Designing an antibody Fv against a Paraburkholderia OB-fold protein

The surface covered by this antibody was built around a strand of the target, with a helical face on one side and loops on the other. The target was an OB-fold nucleic acid binding domain-containing protein from Paraburkholderia. All the structures were modelled, and every verdict on binding was a prediction drawn from those models, never a measurement.

Target sequence: MIVLSSDEVVLRLEHIAREEGRHTFISGRLRVDAEYVGDMGQVYFRVNGVGALRNAVIRAIDEARLNQTMMV

Starting Fv: VH: EVQLLESGGGLVQPGGSLRLSCAASGFTFSNYAMNWVRQAPGKGLEWVSSIDDLLGNTYYADSLKGRFTISRDNSKNTLYLQMNSLRAEDTAVYYCARGNHFELEIWGQGTLVTVSS VL: QSVLTQPPSASGTPGQRVTISCTGTSSNIGVYGDVSWYQQLPGTAPKLLIYGNNRRASGVPNRFSGSKSGTSASLAISGLRSEDFADYYCGTFDFSRIATVFGGGTRLEIK

Predicted complex (target, then binder):
């Protein structure tokens, strides 16, 4: 089917975290956590347990997808 | 209320095929990774397969190599497991579970698959 | 063979405290593997008890607690009650297998 871009994955993560409070996405060995903090109306990301800004999350997802493709 | 209902289990001969379904309700199905976990009679839990929510990546236990296929239809809120080349050791209760690899939050009641002559 | 090792059984008397161990490796618990615990009452499906090493799932009494240290995790049950008779499984992600892994299960008996 249609495969989301890494930008779209992060947008979806953010959306789900806003609705559910938190969401975890795993791709291969990559773990991305998204957590909604209502006080500031912000979603915070962690990449493999370490805080990360949106663009760093996008790059991490891009890298994980390339690594999985190259391992095939 | 969040519910997962497995179906499609039954008696099948070795070498046969079976397709399990898991109907989900009470939550936005497309927002969650989904899993199959099985339990042979009197034995422990064994993870079978997972499919993620955002990219549709699939993961399988090594012991199943190529015989089972996980899939989902988000328009029908349904998870599937296509099982081919069934063996006696595949006899188990098969559970559908919502969640990621670290935590399986919601479990169905399971459906029994018996592989026997 | 389970990837995570649990004792096959444990026992205690009402009101006492029991711990159930879950021993993994550097490819699962030892990385940053969040450990979950599942309770399976006789004849029923498993249910999530503990997630994120030490967080209780909704509706789980505070006498259930979890911890993690190094490559091992532990489930502690204080104030044991007869209703705690069940099988308990630990679970997590194994980064080398790219797979969900479980312990072999611990049958808890209440005398």
């Amino acid at each position: 089917m249609i495969v989301l871009s890494s930008d779209e994955v992060v947008l979806r993560l953010e959306h789900i975290a806003r609705e559910e409070g938190r969401h975890t996405f795993i791709s291969g060995r990559l773990r991305v956590d998204a957590e909604y903090v209502g006080d500031m109306g912000q979603v915070y990301f962690r990449v493999n347990g370490v805080g990360a800004l949106r663009n760093a999350v996008i790059r991490a997802i891009d890298e994980a997808r390339l690594n999985q493709t190259m391992m095939v | 209320e969040v519910q997962l209902l497995e179906s499609g289990g039954g008696l099948v001969q070795p070498g046969g095929s079976l397709r399990l379904s898991c109907a989900a309700s009470g939550f936005t199905f497309s927002n969650y990774a989904m899993n199959w976990v099985r339990q042979a009679p009197g034995k422990g839990l064994e993870w079978v397969s997972s499919i993620d929510d955002l990219l549709g990546n699939t993961y399988y236990a090594d012991s199943l190599k190529g015989r089972f296929t996980i899939s989902r239809d988000n328009s029908k809120n349904t998870l599937y497991l296509q099982m081919n080349s069934l063996r006696a050791e595949d006899t188990a209760v098969y559970y559908c579970a919502r969640g990621n690899h670290f935590e399986l939050e919601i479990w169905g009641q399971g459906t029994l698959v018996t592989v026997s002559s | 063979q389970s990837v995570l090792t649990q004792p096959p059984s444990a026992s205690g008397t009402p009101g006492q405290r029991v711990t159930i161990s879950c021993t993994g490796t550097s490819s699962n618990i030892g990385v940053y593997g969040d450990v979950s615990w599942y309770q399976q009452l006789p004849g029923t499906a498993p249910k999530l008890l503990i997630y994120g090493n030490n967080r209780r799932a909704s509706g789980v009494p505070n006498r259930f607690s979890g911890s993690k240290s190094g490559t091992s995790a532990s489930l502690a049950i204080s104030g044991l009650r007869s209703e705690d008779f069940a099988d308990y499984y630990c679970g997590t992600f194994d980064f080398s297998r790219i797979a969900t892994v479980f312990g072999g299960g611990t049958r808890l008996e209440i005398k």

I number residues sequentially along each chain. Binder residues carry VH or VL, and the others belong to the target. Each design was compared with the parent sequence, meaning the best one up to that point.

At the start, VH Leu54 and VH Leu55 lay against a hydrophobic patch around Val9 and Phe25. The third loops of both chains met at Ile26, while VH Glu103 and VL Asp34 formed salt bridges with Arg22 and Arg31, respectively.

The first design carried VL Phe93→Trp, and the way I see it, that was a predicted loss for binding. Both rings packed against Ile26, so the larger one found no new partner. The contacts left the loss unexplained, though the extra bulk may have fitted poorly.

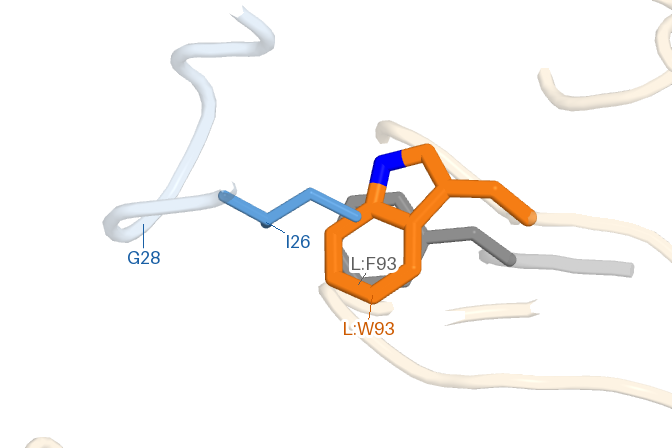
VL Phe93→Trp near Ile26 and Gly28, with the old side chain in gray, the new one in orange and target residues in blue. Only one of the repeated predictions is pictured each time, with dashes for its possible hydrogen bonds; only those that persist from model to model count as bonds in the text.

With VH Asn100→Phe, the predicted affinity for the target fell. The asparagine, in CDR-H3, had rested on both Thr24 and Ile26, whereas phenylalanine reached only Thr24. VL Tyr32 gained a backbone hydrogen bond with Arg31, but I suspect that a rigid ring suited this stretch of strand less well than a compact amide.

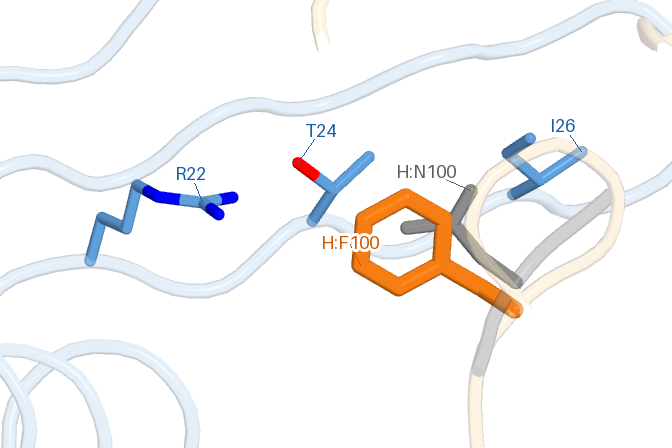
VH Asn100→Phe beside Arg22, Thr24 and Ile26.

Computationally, the binder carrying VH Asp52→Gln/VL Tyr32→His compared unfavorably with the parent sequence. The aspartate had packed on Phe25, and the longer glutamine merely grazed Ile26. The histidine stayed against Asn48, now hydrogen bonding to its backbone, and added a backbone hydrogen bond with Arg31. Losing Phe25 was a plausible cost, but the two changes could not be separated.

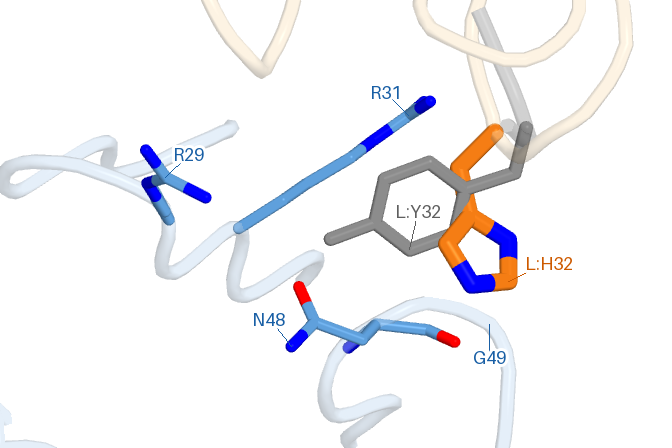
VL Tyr32→His among Arg29, Arg31, Asn48 and Gly49.

VH Asp52→Ile/VL Tyr51→Leu yielded a binder predicted to grip the target less firmly. Isoleucine kept Phe25 and also touched Ser27. The framework tyrosine, however, had lain against Arg22, and leucine made no lasting contact. The salt bridge from VH Glu103 to Arg22 vanished too. Perhaps the ring had helped position that arginine, although the isoleucine may also have contributed to the loss.

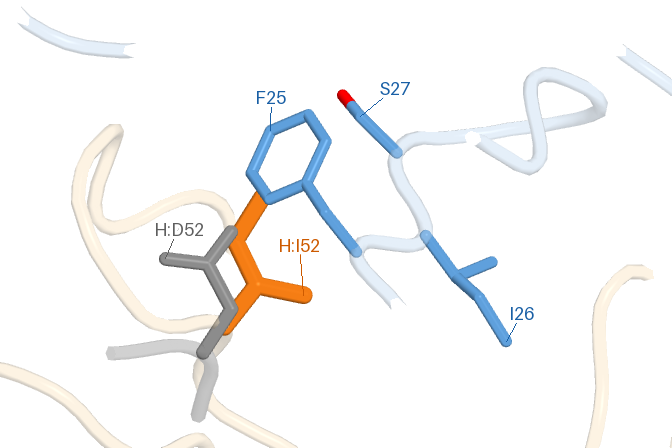
VH Asp52→Ile next to Phe25, Ile26 and Ser27.

Think of VH Asp52→Gly/VH Asp53→Val as a large downgrade to predicted binding. These CDR-H2 neighbors had supplied packing on Phe25 and a hydrogen bond to His23, respectively. The variant could not be placed on the target with confidence, so I had no new contacts to read. Chemically, glycine offers no side chain for packing, and valine's side chain cannot hydrogen bond.

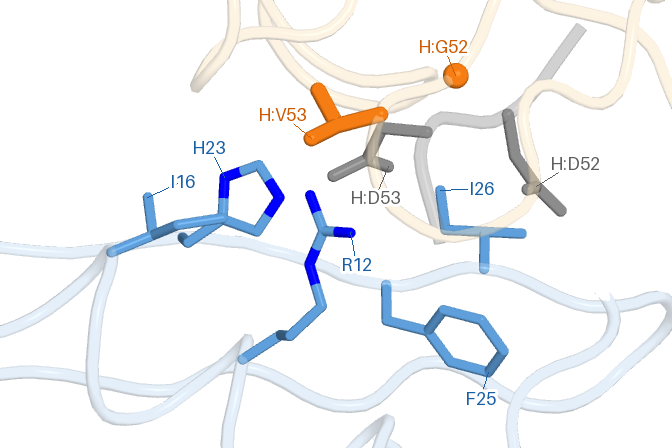
VH Asp52→Gly/VH Asp53→Val with Arg12, Ile16, His23, Phe25 and Ile26.

As I see it, VH Asn31→Thr/VL Phe93→His was a heavy loss for modelled binding. Threonine preserved the CDR-H1 contact with Ile16 but dropped the backbone hydrogen bond with His23. The more polar histidine only brushed Ile26 and Gly28, where phenylalanine had sat firmly on Ile26. The hold on the strand thus loosened in separate places, and either could have mattered.

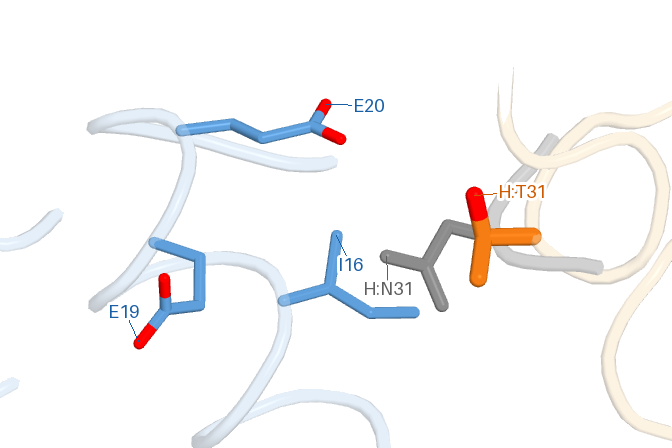
VH Asn31→Thr near Ile16, Glu19 and Glu20.

With VH Glu103→Asp/VL Phe93→Asp, the computed affinity dropped. The shorter acid in VH still formed the salt bridge with Arg22, while the aspartate in VL hardly reached Ile26. New contacts from VH Phe102 to Thr24 and from VL Tyr32 to Arg31 did not compensate. My suspicion fell on the charge placed beside a hydrophobic side chain, though neither change was tested alone.

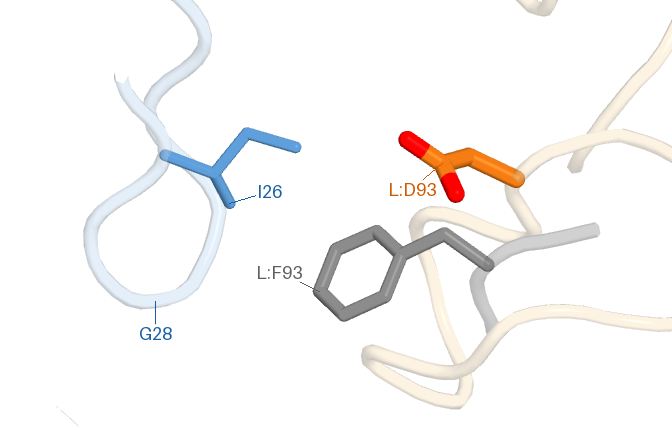
VL Phe93→Asp beside Ile26 and Gly28.

In the calculations, the binder carrying VH Asp53→His/VH Asn57→Tyr bound more favorably than the parent sequence. Histidine retained the hydrogen bond to His23 and also packed against it. Tyrosine gave up the asparagine's hydrogen bond to Ser27 and reached Gln68 on a helix, while VH Tyr59 settled against Gly28. Rings with polar groups probably suited these partly polar surfaces by covering more of them. The credit belonged to the pair, and both changes entered the parent sequence.

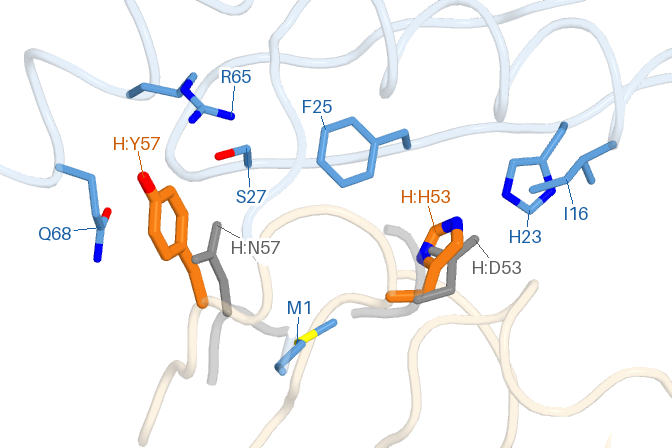
VH Asp53→His/VH Asn57→Tyr with His23, Phe25, Ser27, Arg65 and Gln68.

VL Phe95→Tyr produced a binder expected to hold the target more firmly. In the parent sequence, this CDR-L3 residue was by then making only a backbone hydrogen bond with Arg29. Tyrosine kept that bond and packed against the arginine, and neighboring VL Ser96 gained its own backbone hydrogen bond with Arg29. Aromatic rings often pair well with arginine, and I inferred that the loop sat more snugly. This change was carried forward.

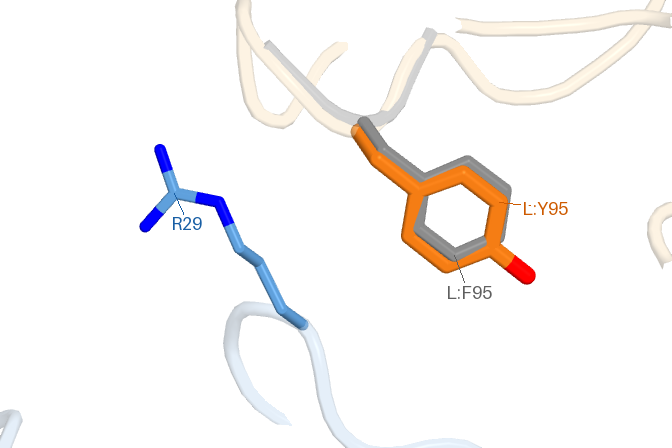
VL Phe95→Tyr beside Arg29.

Think of VL Phe93→Trp, tried on this updated parent sequence, as a severe downgrade to predicted binding. Locally it looked attractive, since phenylalanine had been just skimming Gly28, while tryptophan packed on Ile26 and hydrogen bonded to the Gly28 backbone. But VL Ser96 lost its bond with Arg29, and VH His53 stopped packing on His23. The larger ring may have made its own contacts by displacing others.

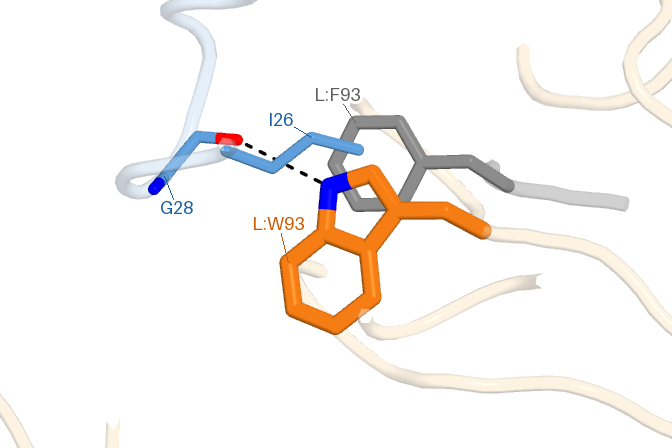
VL Phe93→Trp in the updated parent sequence, near Ile26 and Gly28.

To my eye, VH Leu55→Phe/VH Gly56→Ser was a major loss for predicted binding. Phenylalanine retained the leucine's contacts with Val9, Phe25 and Arg65 and added Ile61, and VH Tyr59 gained a hydrogen bond to Gln68. Serine lost only the glycine's faint touch on Met1. These contacts did not explain the result. The ring may have crowded the patch, or the loop may have needed the backbone freedom of glycine.

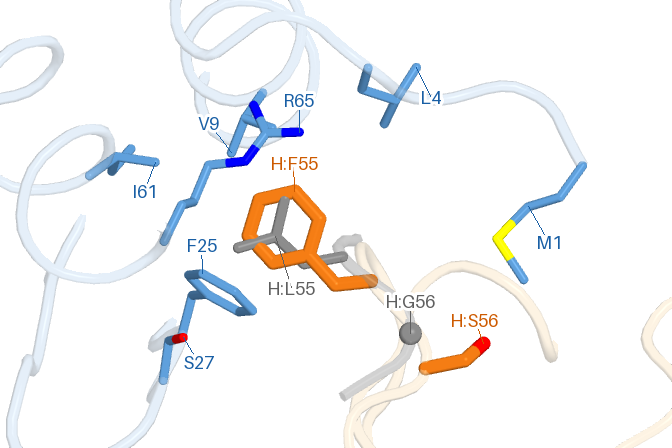
VH Leu55→Phe/VH Gly56→Ser with Met1, Val9, Phe25, Ile61 and Arg65.

With VL Arg55→Tyr, the predicted affinity stayed about where it was. Neither side chain at this CDR-L2 position made a persistent contact with the target, which probably explained the indifference. The parent sequence kept its arginine.

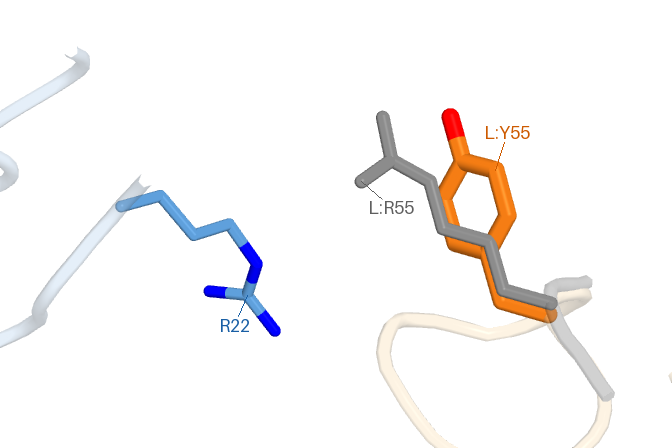
VL Arg55→Tyr in the vicinity of Arg22.

Computationally, the binder carrying VH Phe102→Gly bound comparably to the parent sequence. The ring had packed on Ile26 and Arg31, and glycine replaced neither contact. Also lost were the VH Glu103 salt bridge and the packing of VH His53 on His23 and VH Leu55 on Val9. In exchange, VH Asp52 and VH Tyr59 both hydrogen bonded to Ser27. I read this as a resettling in which gains offset losses. The change was not kept.

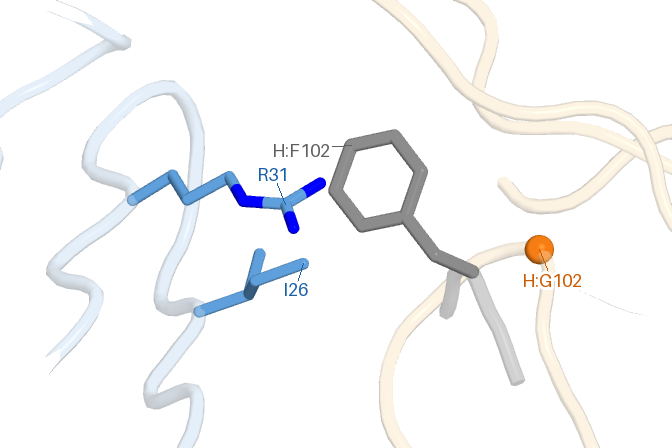
VH Phe102→Gly near Ile26 and Arg31.

VH Phe102→Thr/VL Gly33→Asn gave a binder predicted to grip the target more firmly. Threonine made only glancing contact with Ile26 and Arg31, and asparagine, like the glycine before it, scarcely touched Arg31. Farther away, VH Asp52 and VH Tyr59 again hydrogen bonded to Ser27, and the tyrosine also packed on it. VH Asn31 lost its backbone bond with His23, and VH Leu55 left Val9.

Removing the ring seemed to let CDR-H2 engage Ser27, but glycine had allowed that without a net gain, so it could not be the whole explanation. Both changes joined the parent sequence, with neither earning the credit alone.

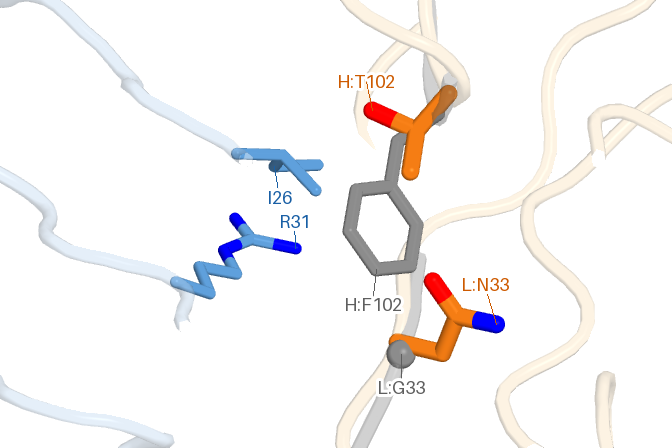
VH Phe102→Thr/VL Gly33→Asn beside Ile26 and Arg31.

Think of VH Asp52→Ile, this time on its own, as a steep downgrade to modelled binding. The aspartate was now both packing on Phe25 and hydrogen bonding to Ser27, and with isoleucine no reliable binding position emerged. Isoleucine's side chain could not have made that bond. Since glutamine and glycine had also appeared in poorer designs, a short polar side chain seemed the best fit here.

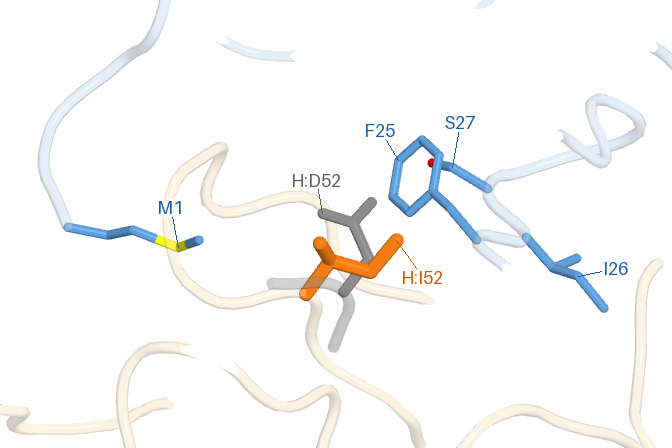
VH Asp52→Ile overlaid on the parent sequence's pose, with Phe25, Ile26 and Ser27.

The way I see it, VH Leu55→Ile/VH Asn100→Tyr was a large predicted loss. Isoleucine added Ser27 and Arg65 to the leucine's contact with Phe25, but tyrosine, like phenylalanine earlier, held Thr24 and let go of Ile26. VH Tyr57 shifted from Arg65 to Gly28, VH Tyr59 traded its Ser27 hydrogen bond for bonds to the strand's backbone, and VL Ser96 lost Arg29. Either change could have driven this rearrangement.

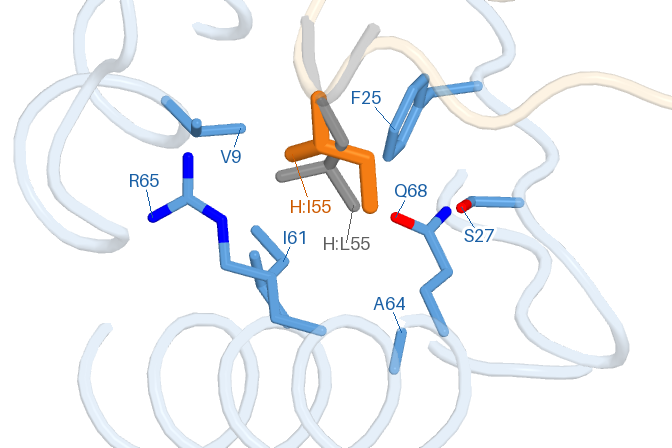
VH Leu55→Ile with Val9, Phe25, Ser27, Ile61 and Arg65.

With VH His53→Gln/VH Asn100→Gln, the expected affinity declined. The first glutamine preserved the hydrogen bond to His23 and the contact with Phe25, but not the packing on His23, which VH Tyr32 took up as VH Asn31 regained its backbone bond there. The second kept both Thr24 and Ile26. The contacts gave no clear cause, though a flexible amide may have been a poor substitute for the histidine ring.

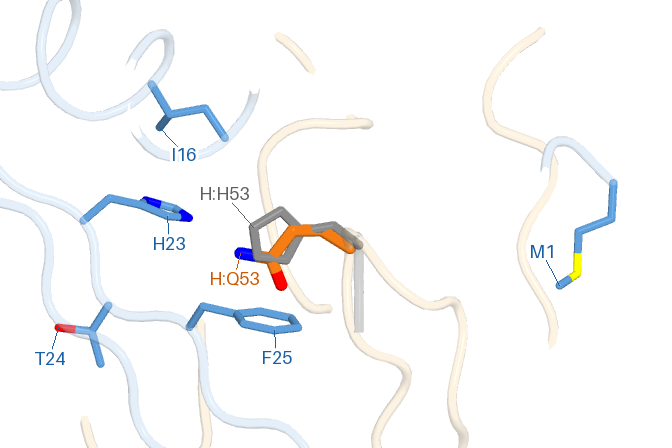
VH His53→Gln near Ile16, His23, Thr24 and Phe25.

In the calculations, the binder carrying VH Leu54→Arg/VL Asn33→Asp compared very unfavorably with the parent sequence. The leucine had nestled among Val9, Arg12, Leu13 and Phe25, while the asparagine had only brushed Arg31. No trustworthy model of the new complex emerged. A positive charge in a hydrophobic patch, next to Arg12, was the likelier culprit, although the aspartate was not tested separately.

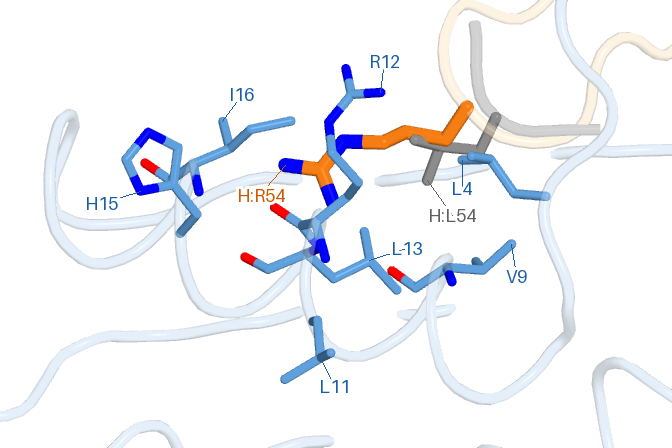
VH Leu54→Arg overlaid on the parent sequence's pose, with Val9, Arg12, Leu13 and Ile16.

The best design overall therefore combined VH Asp53→His/VH Asn57→Tyr/VH Phe102→Thr with VL Gly33→Asn/VL Phe95→Tyr. It was predicted to bind far better than the starting Fv, and its interface was modelled with confidence.

Final Fv: VH: EVQLLESGGGLVQPGGSLRLSCAASGFTFSNYAMNWVRQAPGKGLEWVSSIDHLLGYTYYADSLKGRFTISRDNSKNTLYLQMNSLRAEDTAVYYCARGNHTELEIWGQGTLVTVSS VL: QSVLTQPPSASGTPGQRVTISCTGTSSNIGVYNDVSWYQQLPGTAPKLLIYGNNRRASGVPNRFSGSKSGTSASLAISGLRSEDFADYYCGTFDYSRIATVFGGGTRLEIK

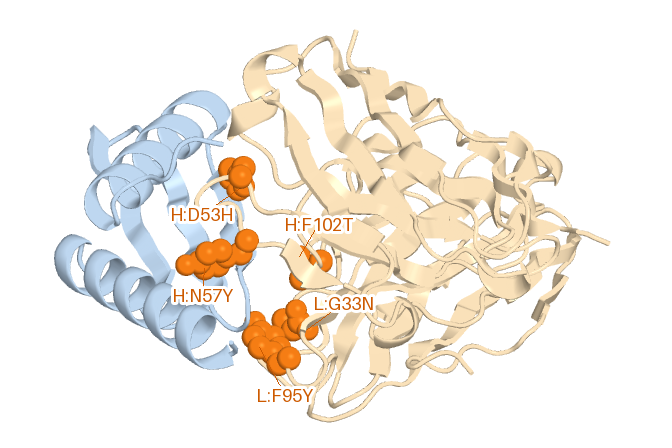
The whole final complex, with the target in pale blue, the binder in pale orange and side chains that differ from the start as orange spheres.

So what did this target want? The predictions favored an interface centered on the strand from His23 to Ser27, with CDR-H2 carrying much of it. That meant leucines at VH 54 and 55 on the hydrophobic patch around Phe25, a short hydrogen-bonding aspartate at VH 52 and a tyrosine at VH 59 for Ser27, and, as a pair, histidine at VH 53 against His23 and tyrosine at VH 57 against Arg65 and Gln68.

Around Ile26, they favored a compact asparagine at VH 100 and phenylalanine at VL 93, while the ring at VH 102 was dispensable and threonine there did well alongside VL Asn33. Tyrosine at VL 95 suited Arg29, and the acidic VL Asp34 remained paired with Arg31.

They argued against tryptophan at VL 93, aromatic rings at VH 100 and isoleucine at VH 52. Less certainly, because those changes came in pairs, they discouraged charge at VH 54, polar side chains at VL 93 and disturbing VH Leu55 and VH Gly56. Above all, extra contacts at a changed residue were no guarantee of better predicted binding, especially when the rest of the interface had to give some up.